How can a small helical protein grip a surface of greasy side chains interspersed with charged ones? This site on a bacteriocin immunity protein from Enterobacterales offers methionines, leucines and alanines to cover, alongside arginines and lysines that need water or a polar partner. All structures and binding effects described here come from computation, not from measurement.

The target sequence is: MKFSAKQLQAVSAREDEKYIDGIVREAEADPRFELKDPATLKTRLTEALQYARQIHLDDPNLLHSFLYMEACQPGLTASPAIRKALEETDDPNQRWRDMMNAAVNLAKRKS

The starting binder, a 69-residue minibinder, is: MKKAEKLFKKLLKEVEKAGGNAVKAKLAALRFLAENDFSAEEFEKLLGAFKDEDDEEAIKIIAKKLKKQ

Folding the sequences together gives this model.
């Protein structure tokens, strides 16, 4: 007997919730920063996950970093400029990777 | 061109100020990208300039964007 569409949706939703809960725990434990606006965090990460999937930002490491940046800076993944950059490319994974690497590349420079 | 140089140097100082805190450094760069309305071509060239450590090219791209505003 095959699973119904409702059963498959329920399993997928539970897996997403576990994934988001893991990111929340990582961010709560991170001594490098204090969480801003924790009351909305789970909702914001859920929205960010849905958006990332919609635009096919789906590399596991890049997806994790996308959600993690939203945890660190509320509203970052909803920024019109960020979304425009990720939507106006043939390769959202590569675009996000390059954006995340910008700070690393800038830090290589001597003052 | 002076305004673009100042903006780029401010970005570099913010990344340097973050020091060993990689999260804060990444947020500084992402906020810079979010605050400016670069076209897709400008994004690609700017991020390439960052990767190549080509400060003159990065400043030119920023200056050209500021002129359009």
């Amino acid at each position: 007997m095959k699973f119904s569409a409702k059963q498959l949706q329920a399993v997928s939703a539970r897996e997403d919730e576990k994934y988001i809960d893991g990111i929340v725990r990582e961010a709560e434990a991170d001594p490098r920063f204090e969480l801003k606006d924790p009351a909305t965090l789970k909702t914001r990460l859920t929205e960010a996950l849905q958006y990332a999937r919609q635009i096919h930002l789906d590399d596991p490491n890049l997806l994790h970093s996308f959600l993690y940046m939203e945890a660190c800076q509320p509203g970052l993944t909803a920024s019109p400029a960020i979304r425009k950059a990720l939507e106006e490319t043939d390769d959202p994974n590569q675009r996000w990777r390059d954006m995340m690497n910008a700070a690393v590349n800038l830090a290589k420079r001597k003052s | 061109m002076k305004k673009a140089e100042k903006l780029f140097k401010k970005l570099l100082k913010e990344v340097e100020k973050a020091g060993g805190n990689a999260v804060k450094a990444k947020l500084a760069a992402l906020r810079f990208l979010a605050e400016n309305d670069f076209s897709a071509e400008e994004f690609e060239k700017l991020l390439g300039a960052f990767k190549d450590e080509d400060d003159e090219e990065a400043i030119k791209i920023i200056a050209k964007k500021l002129k359009k505003q």

The binder's first helix lies against target L106, its second covers the patch around target M69, W96 and M99, and its third reaches from target A85 to R109. Each mutant is made from the best design so far, called the parent, and compared with it.

Binder N21, in a loop, hydrogen-bonds to the backbone of target R32. For binding, is the N21W mutant an upgrade or a downgrade? A large predicted downgrade. Tryptophan rests against target R32 and F33, but the hydrogen bond disappears, as does the salt bridge from binder D37 to target K84. Bulk seems a poor substitute for a precise polar anchor.

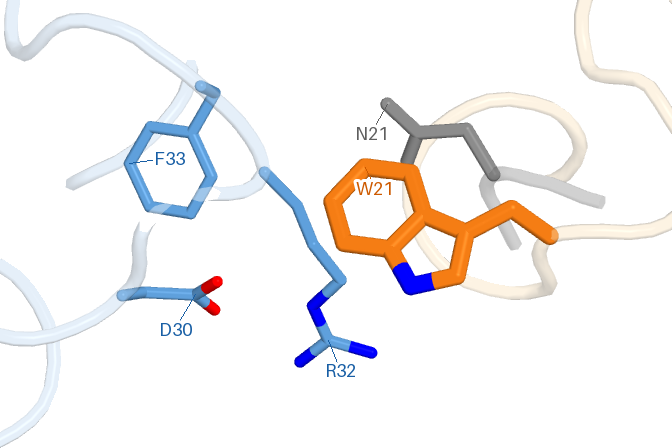
N21W near target D30, R32 and F33, with the old side chain gray, the new one orange and target residues blue. Dashes in these pictures mark polar contacts in a single prediction; only those that persist from model to model count as bonds in the text.

In the second helix, binder K26 lies against target M100 and A103. How is binding affected by K26L? Very negatively, the prediction says. Leucine keeps target A103 and reaches M69 and V104, but gives up M100. The position may prefer a longer side chain with a polar tip over a branched, greasy one.

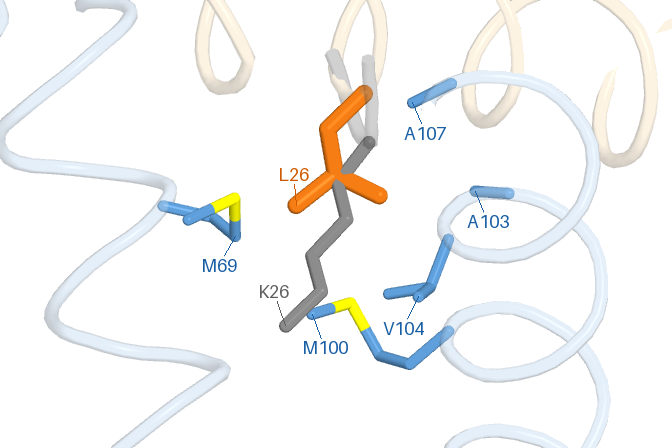
K26L with target M69, M100, A103, V104 and A107.

Binder E53 sits in a loop against target K108 and R109. How would E53W change engagement with the target? It greatly weakens modelled engagement. Tryptophan touches the same residues, but it removes a negative charge beside their positive ones, which probably accounts for the loss.

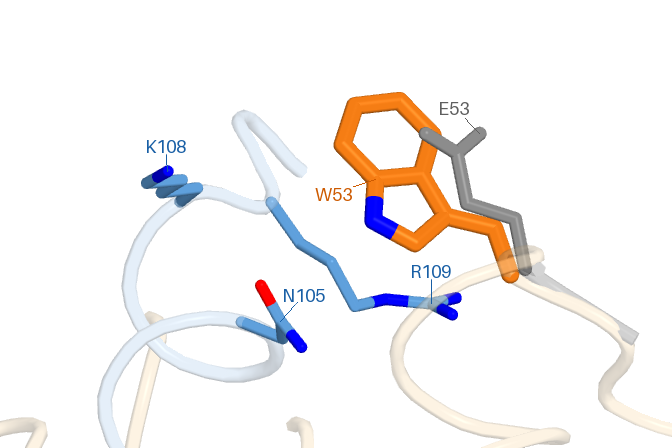
E53W with target N105, K108 and R109, the old binder laid onto the new pose.

Is K26T, which shortens the binder lysine lying on target M100 and A103, an upgrade or a downgrade? A steep downgrade in computed binding. Threonine holds only target M100. It probably lacks the reach for this site, and its branch next to the backbone suits a helix poorly.

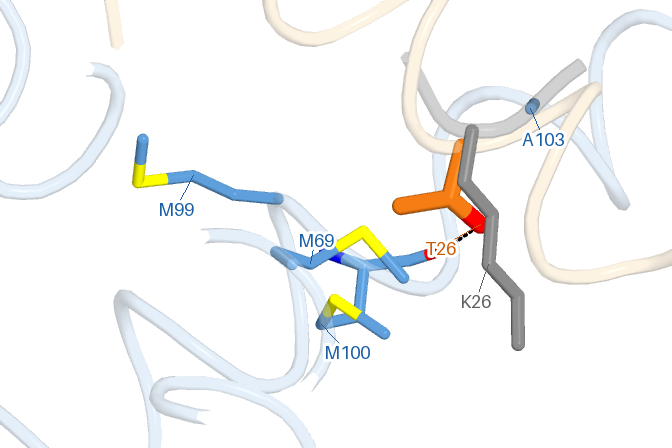
K26T with target M69, M99, M100 and A103.

Binder K51, in the third helix, only grazes target N105. What does K51N do to binding? Predicted binding falls sharply. Asparagine hydrogen-bonds to target N105 and the backbone of A102, while binder L33 and D55 lose their packing against target M99 and R109, respectively. The new bonds may not repay those losses or asparagine's weak tendency to form helices.

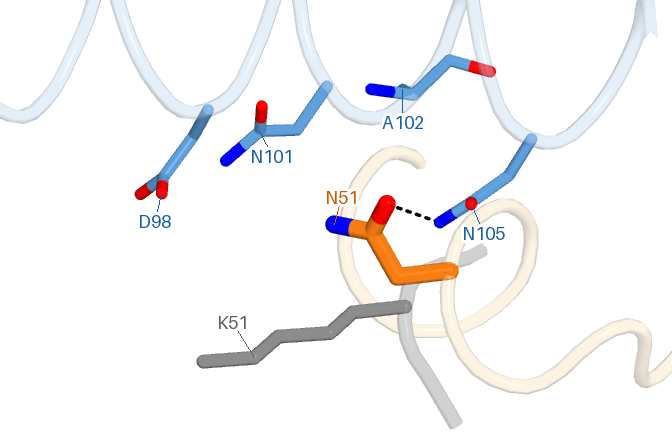
K51N with target D98, N101, A102 and N105.

In the same helix, binder E44 brushes target R95, while binder F50 covers target A102 and L106 and hydrogen-bonds through its backbone to target R109. How would E44G and F50G together change engagement? They are predicted to weaken it severely. No reliable bound arrangement emerges, so new contacts cannot be described. Losing the ring and loosening the helix with glycines are both plausible causes, and neither mutation can be blamed alone.

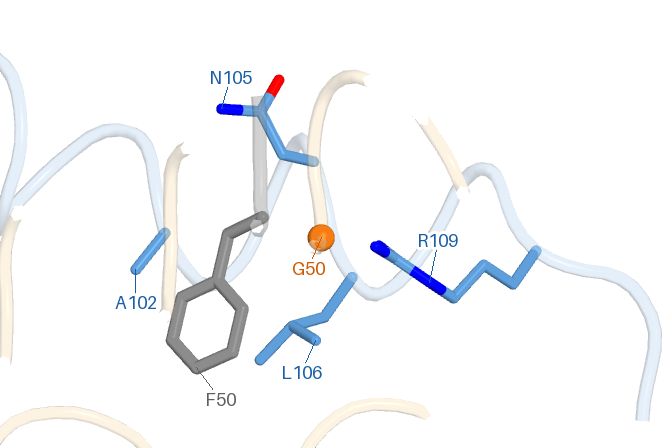
F50G with target A102, N105, L106 and R109, the mutant laid onto the parent's pose.

Binder F8, in the first helix, leans on target L106. Is the F8Q mutant an upgrade or a downgrade? A large downgrade in expected binding. Glutamine finds no lasting contact with the target, suggesting that a flexible polar chain cannot replace an aromatic face against leucine.

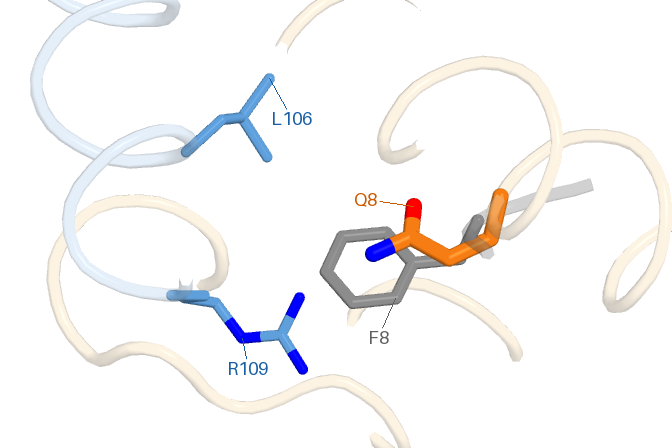
F8Q with target L106 and R109.

How is binding affected by K51S, at the binder lysine that skims target N105? Negatively, in the model. Serine skims the same residue, and binder L33 and D55 lose the same packing as with K51N. Both replacements favor helices less than lysine does, so the cost may lie in the binder's own structure.

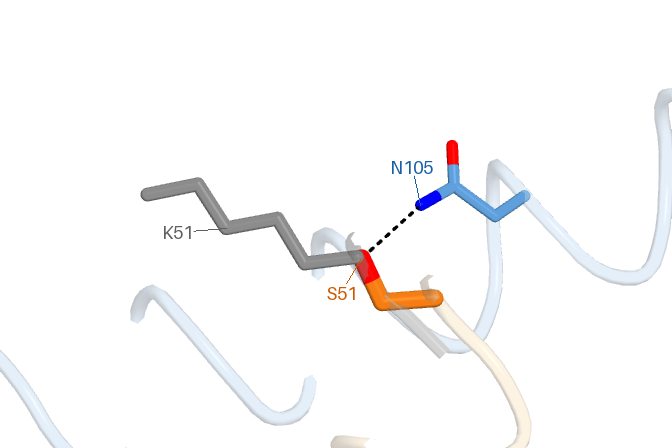
K51S beside target N105.

Binder F8 touches target L106, whereas binder E16, farther along the first helix, has no stable partner on the target. How would F8Y with E16Q change engagement? The pair strengthens predicted engagement, and this mutant becomes the parent. Tyrosine keeps target L106 and hydrogen-bonds to R109, while glutamine just reaches target K110. Binder L12 also gains packing against target R109 as binder D55 loses it. Adding a hydroxyl while keeping the ring is an attractive explanation, but the mutations are not tested separately.

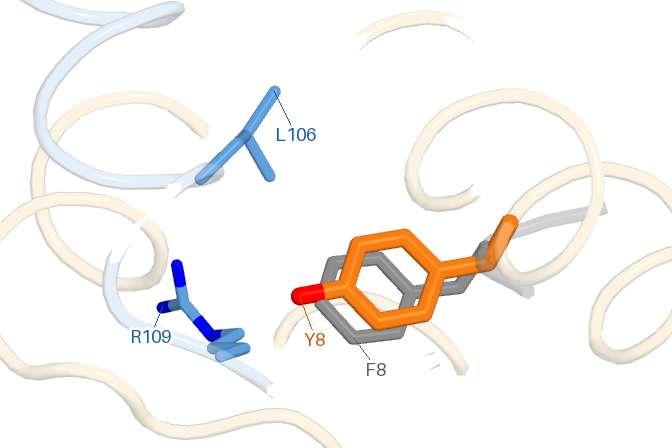
F8Y with target L106 and R109.

Binder L30, in the second helix, nestles among target M69, L76, W96 and M99. Is L30F an upgrade or a downgrade? A major computed downgrade. Phenylalanine additionally reaches target I82 and M100, but binder Y8, A29 and L33 each lose contact with a target partner. The ring probably overfills the pocket and displaces the surrounding interface.

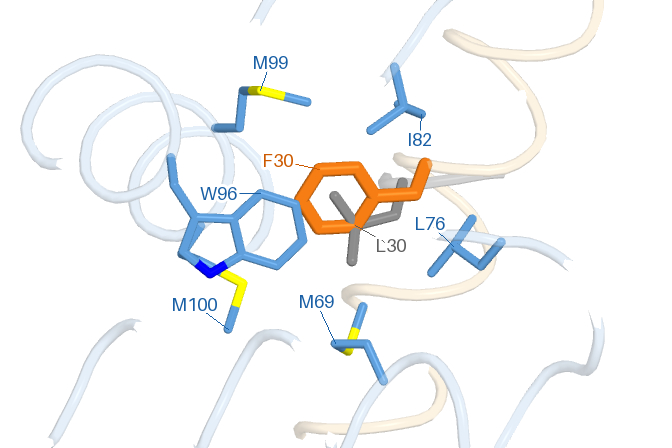
L30F among target M69, L76, I82, W96, M99 and M100.

In the parent's first helix, L12 touches target L106 and R109. How does binding respond to L12Y? It is predicted to decline. Tyrosine keeps target R109 but loses L106, so the compact leucine seems the better match for that nonpolar neighbor.

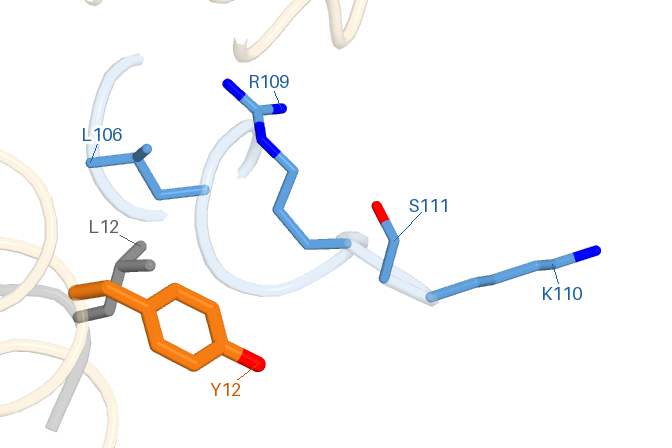
L12Y with target L106, R109, K110 and S111.

Next door, binder L11 also rests on target L106. How would L11W change engagement? It weakens computed engagement considerably. Tryptophan still meets target L106, but binder Y8 loses that residue and binder A29 loses target A102. The large ring may crowd a closely fitted cluster.

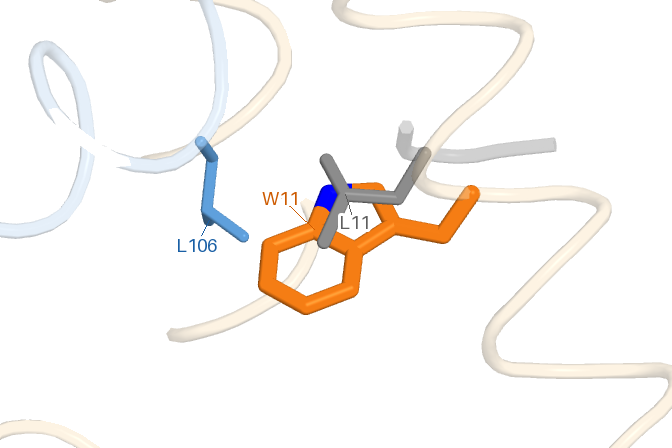
L11W beside target L106.

Binder A29, in the second helix, sits against target A102 and A103, and binder S39, in a loop, lightly touches target K84. Is the mutant with A29Q and S39R an upgrade or a downgrade? A severe predicted downgrade, with no dependable placement on the target. Glutamine may not fit where alanine does, and arginine may repel target K84, but their effects cannot be separated.

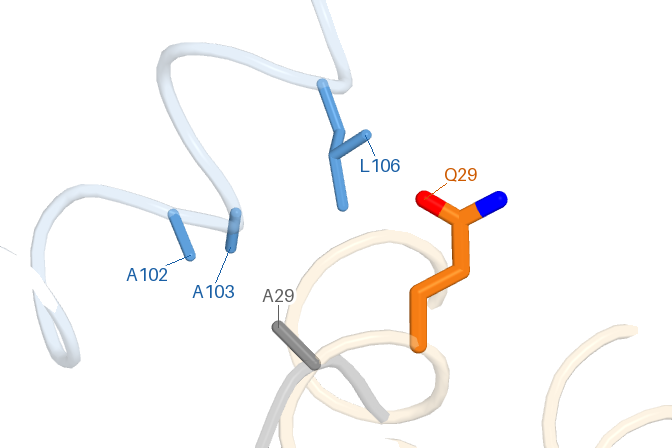
A29Q with target A102, A103 and L106, the mutant laid onto the parent's pose.

Binder L47, in the third helix, contacts target D98 and M99. How is binding affected by L47I? Very negatively, according to the prediction. Isoleucine keeps target D98 but loses M99, and binder Y8, N21 and A29 lose interactions too. The side chains are isomers, so the likely issue is shape, with the branch now closer to the backbone.

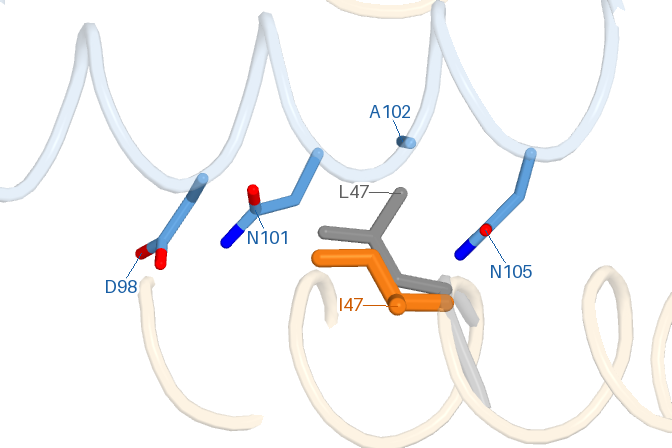
L47I with target D98, N101, A102 and N105, the old binder laid onto the new pose.

Binder A34, in the second helix, meets target I82. What would A34Y do to engagement? It is expected to weaken it greatly. Tyrosine adds target L76, but binder Y8 and L33 lose their packing, and the salt bridge from binder D37 to target K84 breaks. Making room for the ring apparently disturbs the wider fit.

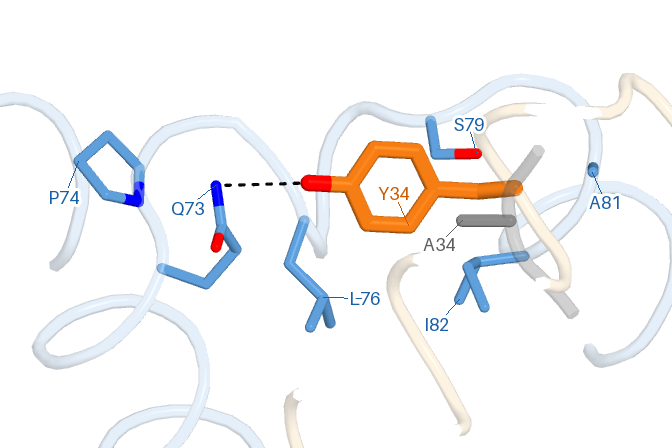
A34Y with target Q73, P74, L76, S79, A81 and I82.

Binder F43, in the third helix, lies on target A85. Is F43L an upgrade or a downgrade? An upgrade in predicted binding, so it joins F8Y and E16Q in the parent. Leucine keeps target A85 and also meets R95. The smaller nonpolar side chain may settle more easily between alanine and the arginine's hydrocarbon stem.

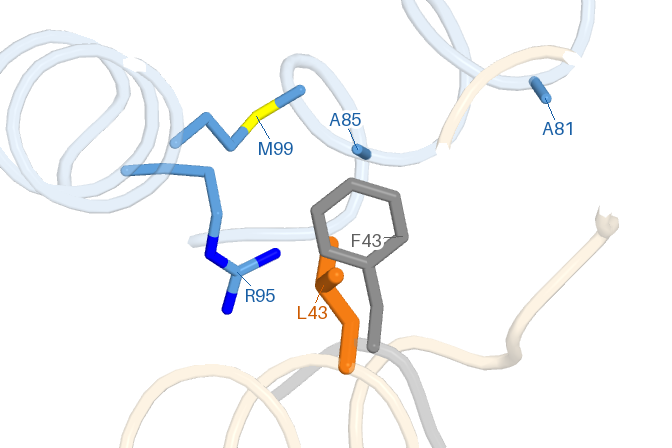
F43L with target A81, A85, R95 and M99.

Binder K26 still lies across target M100 and A103. How is binding affected by K26Q? Positively, in the model, and the mutation is kept. Glutamine holds both target residues, which neither leucine nor threonine does, although a salt bridge from binder E44 to target R95 is lost. The contacts alone do not explain the gain; perhaps glutamine preserves lysine's fit without bringing a charge to a greasy patch.

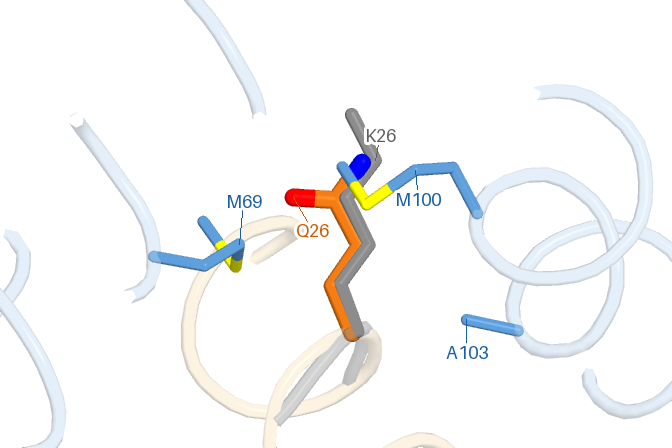
K26Q with target M69, M100 and A103.

The best design overall carries F8Y, E16Q, K26Q and F43L. It is predicted to bind far better than the starting binder, and its interface is modelled with confidence.

Its sequence is: MKKAEKLYKKLLKEVQKAGGNAVKAQLAALRFLAENDFSAEELEKLLGAFKDEDDEEAIKIIAKKLKKQ

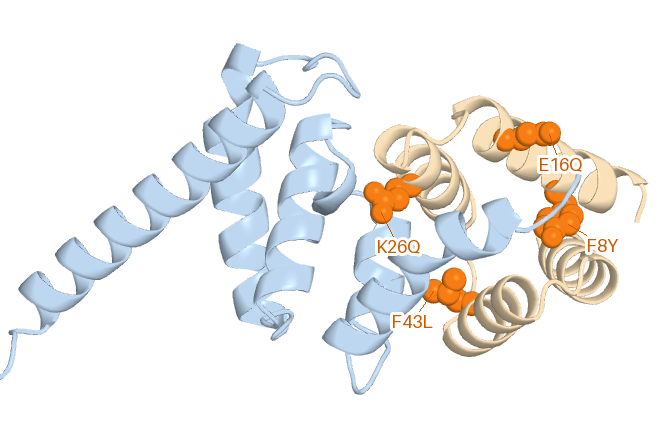
The whole final complex, with the target pale blue, the binder pale orange and side chains that differ from the start as orange spheres.

For this target, the predictions favor a closely fitted nonpolar center. Binder L30 fills the pocket formed by target M69, L76, W96 and M99, while the small binder residues A29 and A34 appear to let the second helix sit close. Around target L106, they favor an aromatic ring at binder position 8 and leucines at 11 and 12, with binder V15 and F50 completing the cluster. In the binder's third helix, leucine is preferred to phenylalanine at 43 and to isoleucine at 47. At binder position 26, the neutral, polar glutamine does best of the residues tried.

Around that center, the favored design matches polar partners. Binder N21 hydrogen-bonds to the backbone of target R32, binder Q16 hydrogen-bonds to target S111, binder D37 pairs with target K84, and binder E53 and D55 pair with target R109. The predictions argue against putting large rings where leucine or alanine already fits, trading polar loop residues for tryptophan, and placing poor helix formers in the third helix. A new contact is worth little here if it costs the fit of the surrounding interface.